Scientist: The target is a DUF3006 family protein from Planococcaceae: MRDTMTKYTIDRMEDGYYVLLDREDEEQEWLLPVTAVIGDVEEGDIVSVTVCETEENRTYELTRHEEERKAQEDYVRQLLEKLQKKNKKDV

The starting binder is a nanobody, numbered sequentially along its chain: QVQLQESGGGLVQAGESLRLSCAASGGTSSLKVMGWFRQAPGKEREFVASIRLSDGRRYAMDFVKGRFTISRDNSKNTLYLQMNSLKPEDTAVYYCAASHSSSGYPLEEKYDYWGQGTQVTVSS

The two are predicted to dock like this:
Amino acid sequence: MRDTMTKYTIDRMEDGYYVLLDREDEEQEWLLPVTAVIGDVEEGDIVSVTVCETEENRTYELTRHEEERKAQEDYVRQLLEKLQKKNKKDV
Amino acid sequence: QVQLQESGGGLVQAGESLRLSCAASGGTSSLKVMGWFRQAPGKEREFVASIRLSDGRRYAMDFVKGRFTISRDNSKNTLYLQMNSLKPEDTAVYYCAASHSSSGYPLEEKYDYWGQGTQVTVSS
Repeated sequence: MRDTMTKYTIDRMEDGYYVLLDREDEEQEWLLPVTAVIGDVEEGDIVSVTVCETEENRTYELTRHEEERKAQEDYVRQLLEKLQKKNKKDV
Repeated sequence: QVQLQESGGGLVQAGESLRLSCAASGGTSSLKVMGWFRQAPGKEREFVASIRLSDGRRYAMDFVKGRFTISRDNSKNTLYLQMNSLKPEDTAVYYCAASHSSSGYPLEEKYDYWGQGTQVTVSS
């Protein structure tokens, strides 16, 4: 954890778990029990995870990264615009 | 009828590794998900990890991050769980499970077939 803080996207909440996507391995979904999460987060948030573990408990402090979320939203919006333009020309 | 057979369990010391295998046989072509659960003495069975067979998407509880890795062979008939840096709290019976449904992976009621389990014991 010392070198680089891994960031995740909160993809959804399902069956009492947050489902997180590693931004570098989107084929792997990580499940965090909602009851063990500390932090105000919502679907679409880009977060970093700090694990707080005792002998009997494991909790997760989630920190939002607003600037990266906004940049990602802008990027996705631009891609969708390009795909819509291509689909019009292929009709 | 799908049948699942786990192997690879045993007694190890803390910090050591084990690799669990689950061989699936019978009518396996309709399976959508395979996964691992575990049950420690006196506790409810809990989800560990699973893999969707159509595209290899993996689902795992965060407590295994960096320690356990789920994988499968090219035939998709054998599921593996590589368990590294084992701790005494990992002591449990590990069950292989399979489902015809491609959703609901942490919920054990969504799995249609279960193996008999393999014991993993981690001593300090």

Colleague: The structures and binding effects are all computed rather than measured, so they may be mistaken.

Scientist: If the binder carries the edit proline 106 to alanine, does its binding get stronger?

Colleague: Yes, it is predicted to get much stronger, and this design becomes the parent for further edits. In the CDR3 loop, proline rests against target Tyr17 and Leu31. Alanine keeps only the Tyr17 contact, while binder Arg57 gains one with target Glu27. Removing proline's rigid ring may let the loop settle better, though the contacts alone don't explain so large a gain.

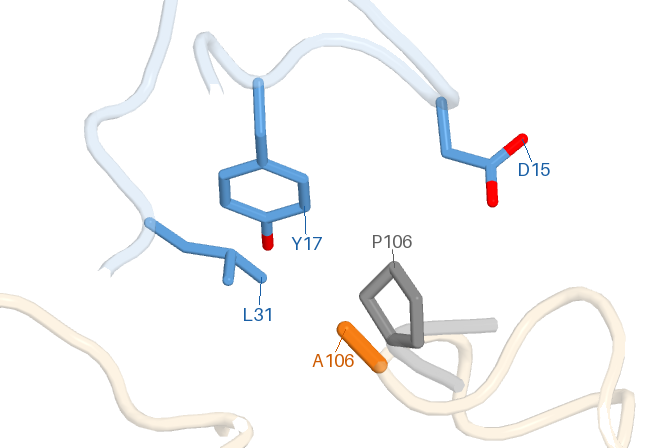
Proline 106 to alanine, with the old side chain in gray, the new one in orange, and target Asp15, Tyr17 and Leu31 in blue. The close-ups each come from a single predicted structure, whose polar contacts are dashed; the discussion ignores those that don't recur across predictions.

Scientist: Consider leucine 107 to glycine. Does it raise, lower, or preserve binding?

Colleague: It lowers predicted binding sharply, so the parent stays. This CDR3 leucine lies against target Asp15. Glycine has no side chain to fill that space, and binder Arg57 also loses its contact with target Glu27. The loop probably needs some bulk here, and glycine may make it floppier too.

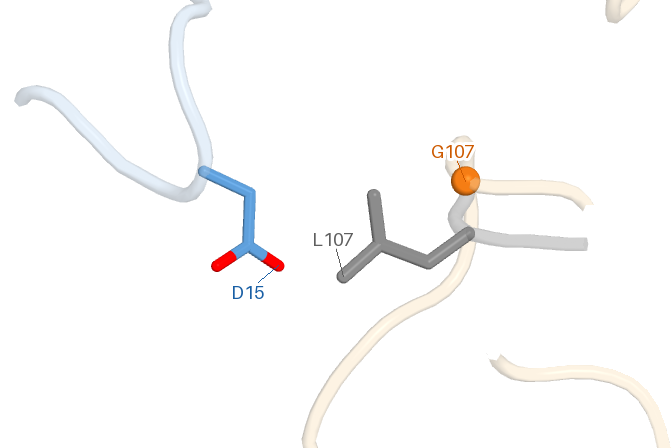
Leucine 107 to glycine, beside target Asp15.

Scientist: Should I prioritize a design with leucine 53 to tryptophan, tyrosine 59 to threonine and glutamate 109 to glycine?

Colleague: Yes, predicted binding rises, and all three edits carry forward. In CDR2, Tyr59 simply leans on target Glu29, whereas threonine also hydrogen-bonds to it and touches target Leu31. Binder Arg58 gains a salt bridge to target Glu27 but loses its backbone hydrogen bond to Gln28, and binder Tyr105 loses a hydrogen bond to target Glu14. Positions 53 and 109 make no lasting contact before or after, so threonine is a plausible contributor, but its effect isn't isolated.

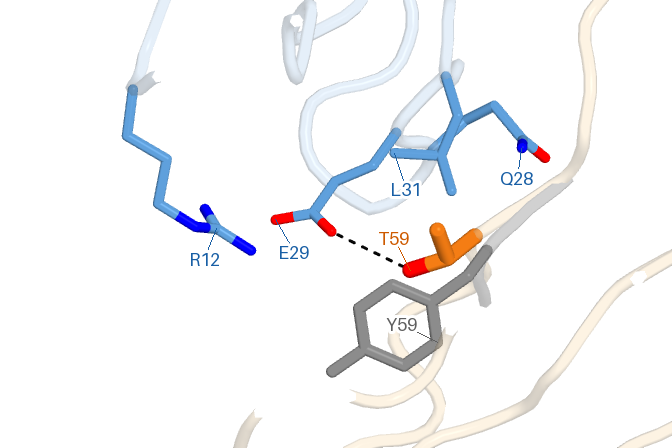
Tyrosine 59 to threonine, with target Arg12, Gln28, Glu29 and Leu31.

Scientist: Any binding benefit from threonine 59 to tyrosine with histidine 100 to leucine?

Colleague: None. The pair is a large predicted liability and is dropped. Tyrosine gives up the hydrogen bond to target Glu29 and the contact with Leu31. Binder Arg58 loses its salt bridge to target Glu27, and binder Arg57 and Ala106 lose their packing against target Glu29 and Tyr17, respectively. Position 100, in CDR3, has no stable contact either way, so suspicion falls on the tyrosine.

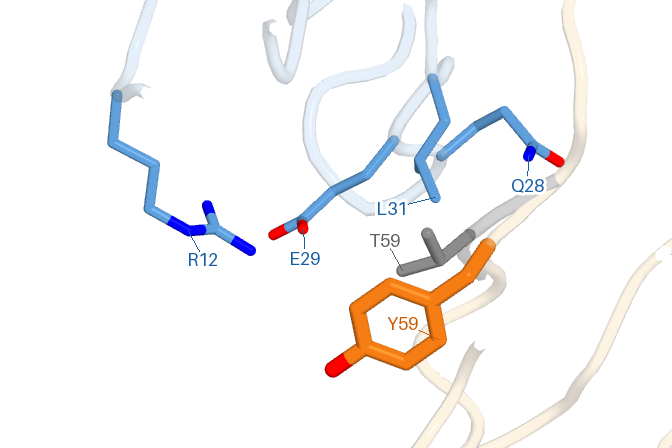
Threonine 59 to tyrosine, with target Arg12, Gln28, Glu29 and Leu31.

Scientist: Would aspartate 112 to asparagine make binding stronger?

Colleague: No, it is expected to stay about the same, and the parent keeps aspartate. Neither residue engages the target from this CDR3 position. Removing a negative charge can help against an acidic surface, but this one is presumably too far away to matter.

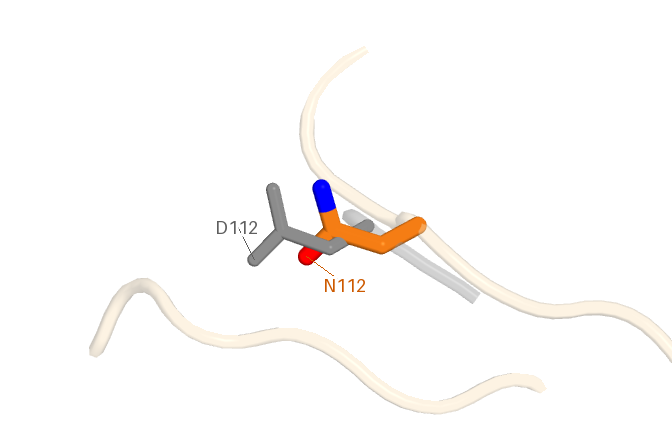
Aspartate 112 to asparagine, with no target residue close enough to draw.

Scientist: Consider arginine 57 to aspartate, threonine 59 to valine and serine 103 to arginine. What happens to binding?

Colleague: Predicted binding drops steeply, and the parent stands. There is no reliable bound arrangement for this design, so I can only reason from the old contacts. Binder Arg57, in CDR2, forms a salt bridge with target Glu29 and a hydrogen bond to the Glu26 backbone. Aspartate would probably be repelled there, and valine lacks threonine's hydroxyl for bonding to Glu29. Binder Ser103, in CDR3, has no regular contact to lose. The three effects can't be separated.

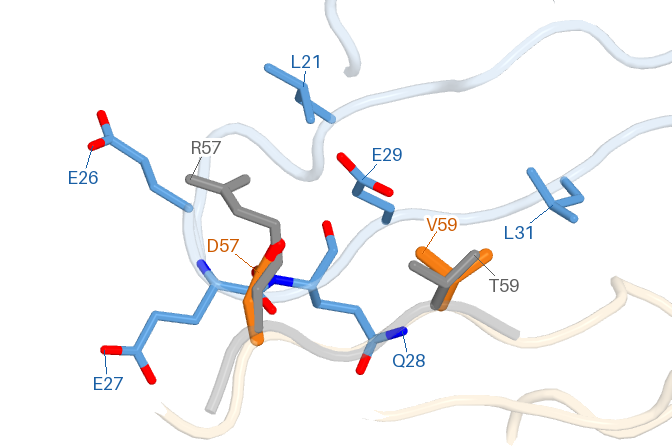
Arginine 57 to aspartate and threonine 59 to valine, laid onto the parent's pose near target Glu26, Glu27, Glu29 and Leu31.

Scientist: Should I prioritize histidine 100 to leucine on its own?

Colleague: There is no particular reason to; predicted binding is essentially unchanged, and the edit isn't kept. Neither side chain holds on to the target. This suggests that the earlier loss, when it accompanies threonine 59 to tyrosine, comes mainly from the tyrosine.

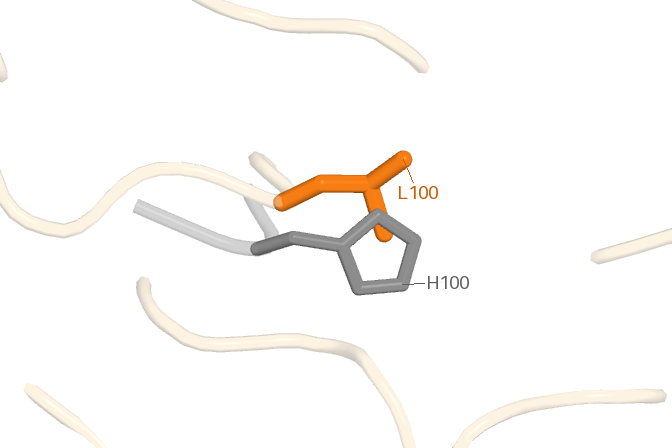
Histidine 100 to leucine, with no target residue near enough to show.

Scientist: Any benefit from serine 30 to glycine with threonine 59 to tyrosine?

Colleague: None. Modelled binding weakens, so the parent remains. Position 30, in CDR1, makes no persistent contact in either form. Tyrosine again forfeits the hydrogen bond to target Glu29 and the Leu31 contact, and binder Arg58 again loses its salt bridge to target Glu27. The residue at 59 seems to influence how its neighbour sits.

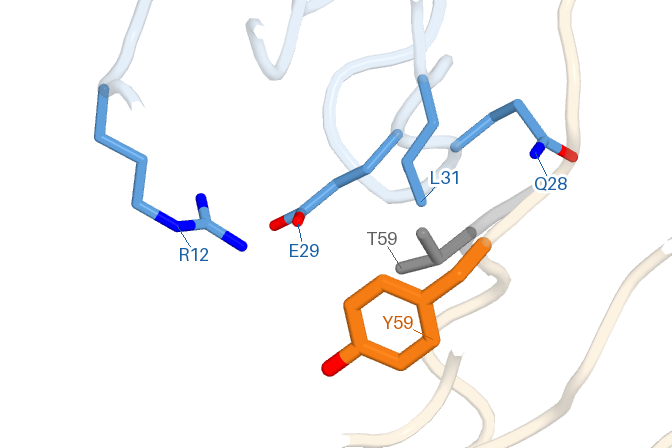
Threonine 59 to tyrosine, near target Gln28, Glu29 and Leu31.

Scientist: If the binder carries glycine 56 to alanine and leucine 107 to valine, does it bind more strongly?

Colleague: No, predicted binding stays about level, and neither edit is adopted. Gly56, in CDR2, only grazes target Glu27, and alanine makes no lasting contact. Valine still rests against target Asp15 as leucine does. Set beside the glycine result at 107, this suggests that a smaller side chain suffices if it still reaches Asp15.

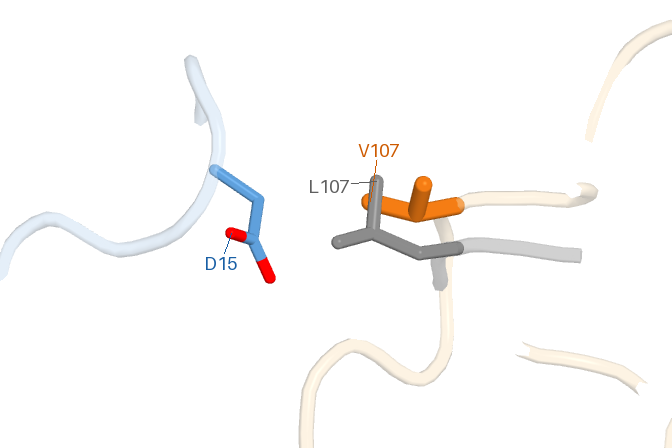
Leucine 107 to valine, beside target Asp15.

Scientist: Consider threonine 59 to lysine. Does it raise, lower, or preserve binding?

Colleague: It greatly lowers predicted binding, so threonine stays. A positive charge might seem to suit target Glu29, but the design has no dependable pose, leaving lysine's contacts unknown. I infer that its long chain can't reproduce threonine's compact fit against target Glu29 and Leu31.

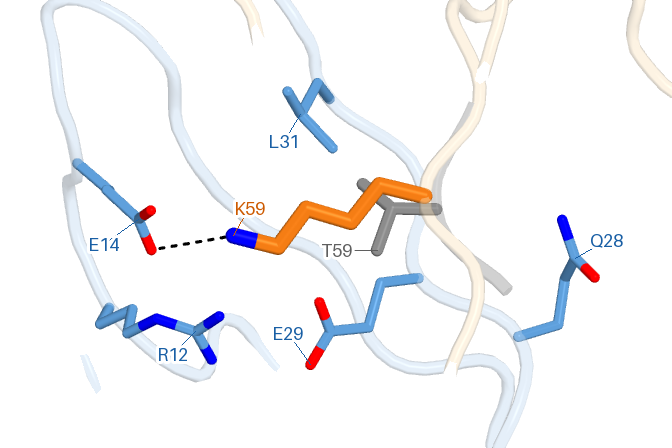
Threonine 59 to lysine, with target Arg12, Glu14, Glu29 and Leu31.

Scientist: Should I prioritize glycine 104 to histidine with aspartate 112 to asparagine?

Colleague: Yes, binding is predicted to rise, and the design with both edits becomes the parent. In CDR3, Gly104 just brushes target Glu14 and Asp15. Histidine lies against both and hydrogen-bonds to Asp15, while binder Asp62, in the framework, gains a hydrogen bond to target Tyr60. Asn112 makes no steady contact and is neutral alone, so the gain probably comes from histidine's polar ring reaching this acidic patch.

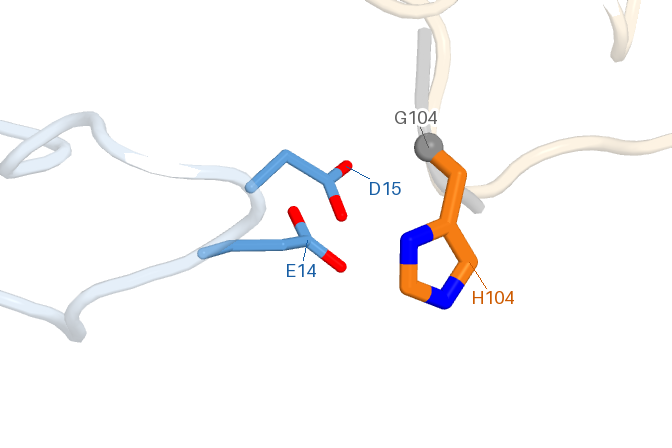
Glycine 104 to histidine, with target Glu14 and Asp15.

Scientist: Any binding benefit from histidine 104 to arginine with tyrosine 105 to tryptophan?

Colleague: None. It's a predicted liability, and the parent holds. Arginine forms a salt bridge with target Asp15 but loses the Glu14 contact, and binder Asp62 loses its hydrogen bond to target Tyr60. Tyr105 skims target Arg12 and Glu29, whereas tryptophan settles against Leu31. Either edit could be responsible, but a new salt bridge and new hydrophobic packing evidently don't guarantee a gain.

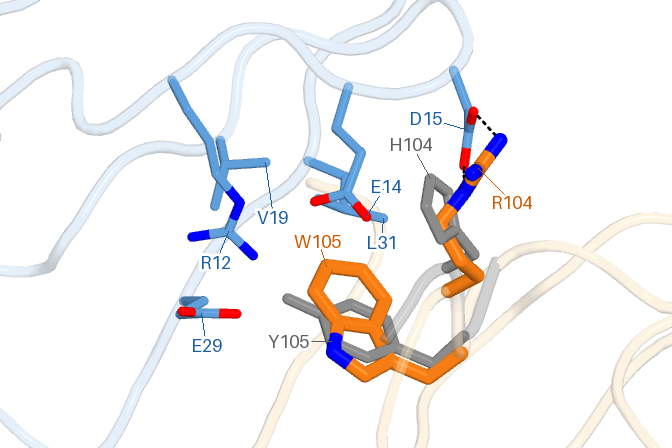
Histidine 104 to arginine and tyrosine 105 to tryptophan, with target Arg12, Glu14, Asp15, Glu29 and Leu31.

Scientist: Would lysine 32 to glutamate with histidine 100 to leucine strengthen binding?

Colleague: No, computed binding stays about the same, and the parent is retained. Neither position 32 in CDR1 nor position 100 keeps in contact with the target, before or after. That probably explains why even a charge reversal is tolerated.

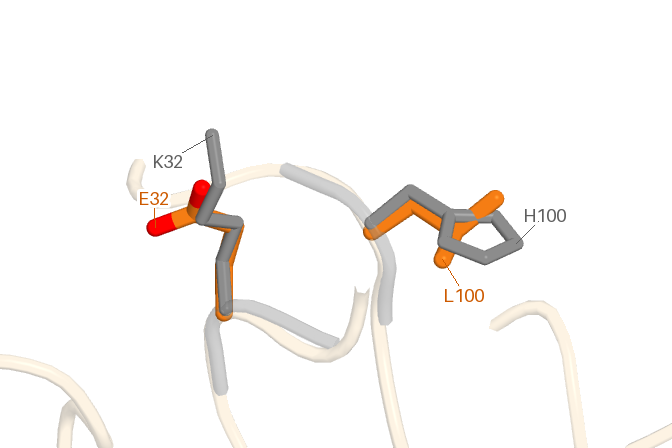
Lysine 32 to glutamate and histidine 100 to leucine, with no target residue close enough to draw.

Scientist: Consider arginine 57 to leucine with threonine 59 to aspartate. How does binding respond?

Colleague: It is predicted to fall heavily, so both edits are discarded. No trustworthy pose emerges, but in the parent both positions engage target Glu29. Leucine can't supply arginine's salt bridge or its hydrogen bond to the target Glu26 backbone, and aspartate would put a negative charge beside Glu29. Either could account for the loss.

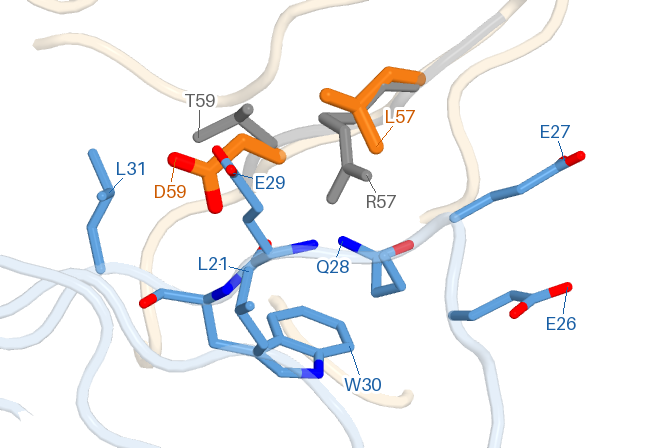
Arginine 57 to leucine and threonine 59 to aspartate, laid onto the parent's pose near target Glu26, Glu29 and Leu31.

Scientist: Is tyrosine 105 to isoleucine worth prioritizing?

Colleague: Not particularly; expected binding is about unchanged, and tyrosine stays. Its contacts with target Arg12 and Glu29 are marginal, and isoleucine makes none that last. The aromatic ring appears to contribute little in this parent.

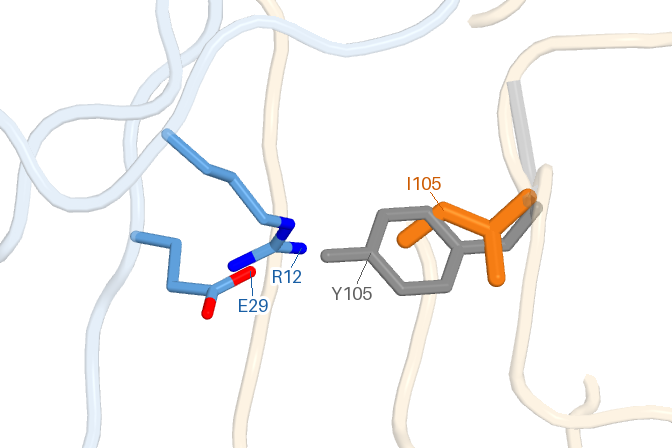
Tyrosine 105 to isoleucine, with target Arg12 and Glu29.

Scientist: Any benefit from arginine 57 to aspartate, threonine 59 to serine and leucine 107 to isoleucine?

Colleague: None. They are a major predicted liability and aren't kept. The binder can't be placed with confidence. Serine retains a hydroxyl and isoleucine retains bulk, so I most suspect the charge reversal facing target Glu29. Still, Arg57 changes alongside Thr59 here, as before, so its own share is uncertain.

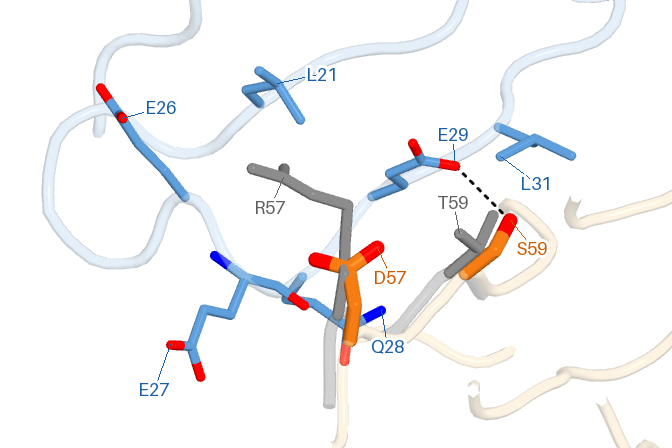
Arginine 57 to aspartate and threonine 59 to serine, with target Glu26, Glu27, Glu29 and Leu31.

Scientist: If the current parent, with His104, carries serine 30 to glycine and threonine 59 to tyrosine, does binding get stronger?

Colleague: No, it is predicted to weaken greatly, and the parent stays. Position 30 still has no stable contact, and tyrosine again loses the hydrogen bond to target Glu29 and the Leu31 contact. Binder Arg58 gives up its packing and salt bridge with target Glu27, leaning on Gln28 instead. Binder Asp62 also loses a salt bridge to the target's own Arg58. The added CDR3 contacts apparently can't compensate.

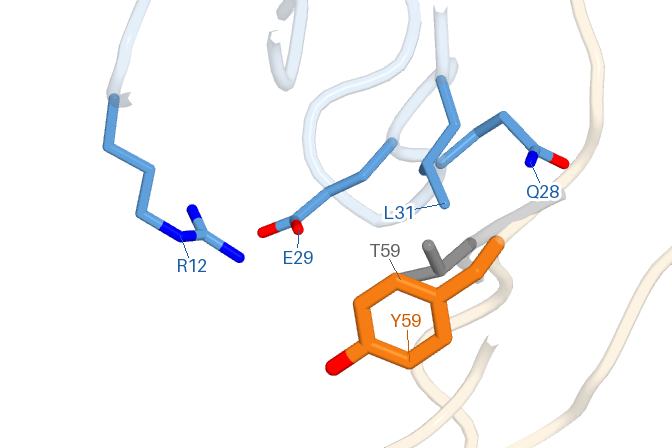
Threonine 59 to tyrosine, among target Arg12, Gln28, Glu29 and Leu31.

Scientist: Consider glycine 56 to arginine, arginine 58 to tyrosine and leucine 107 to lysine. Do they raise, lower, or preserve binding?

Colleague: They lower predicted binding by a wide margin, so none carries forward. Tyr58 keeps the backbone hydrogen bonds to target Glu27 and Glu29 but loses arginine's salt bridges to Asp25 and Glu27. The new Arg56 hardly reaches Glu27, and Lys107 touches target Asp15 without forming a salt bridge. Binder Asp62 also loses its hydrogen bond to target Tyr60. The edits aren't separated, but positive charge seems useful mainly where it can pair up.

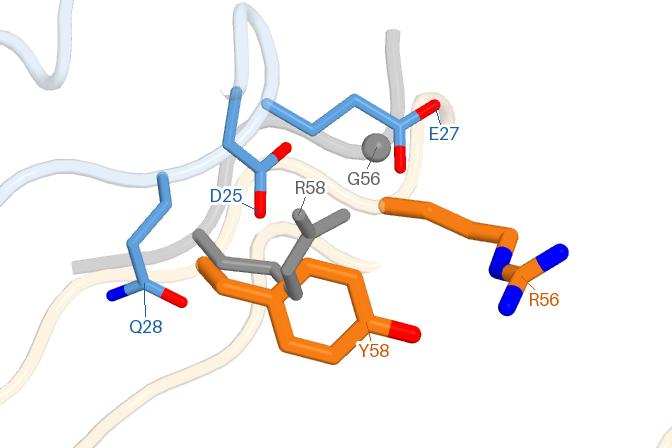
Arginine 58 to tyrosine and glycine 56 to arginine, with target Asp25, Glu27 and Gln28.

Scientist: Which design is best overall?

Colleague: The one combining leucine 53 to tryptophan, tyrosine 59 to threonine, glycine 104 to histidine, proline 106 to alanine, glutamate 109 to glycine and aspartate 112 to asparagine. It is predicted to bind far better than the start, with moderate confidence in its interface.

Its sequence is: QVQLQESGGGLVQAGESLRLSCAASGGTSSLKVMGWFRQAPGKEREFVASIRWSDGRRTAMDFVKGRFTISRDNSKNTLYLQMNSLKPEDTAVYYCAASHSSSHYALEGKYNYWGQGTQVTVSS

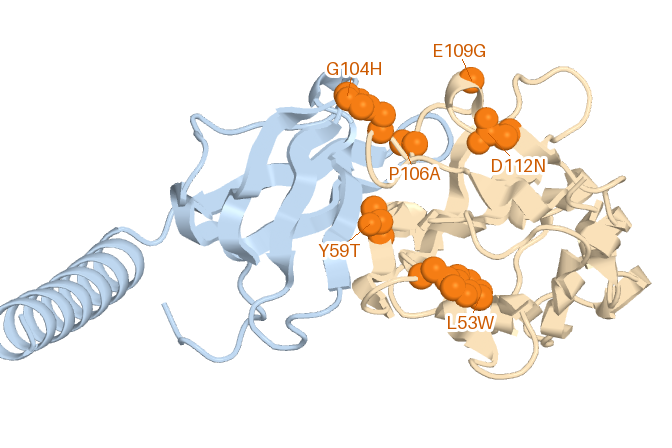
The whole final complex, with the target in pale blue, the binder in pale orange and the side chains that differ from the start as orange spheres.

Scientist: So what does this target want from a binder?

Colleague: The predictions favor a binder that pairs its backbone, through residues 58, 60 and 62, with target Glu27, Glu29 and Leu31. Framework side chains surround this pairing: binder Phe47 and Met61 cover target Leu31, Phe63 meets target Arg58, and Lys65 reaches target Tyr8 and Trp30, though no edit tests them.

In CDR2, the predictions favor arginines at 57 and 58 against the target's acidic stretch from Asp25 to Glu29, and a compact, hydrogen-bonding threonine at 59. In CDR3, they favor histidine at 104 against target Glu14 and Asp15, alanine over proline at 106, and an aliphatic side chain such as leucine or valine at 107. Edits confined to positions away from the interface do little. The predictions argue against tyrosine or lysine at 59, glycine at 107, and combinations that remove either arginine or place an acidic side chain facing target Glu29.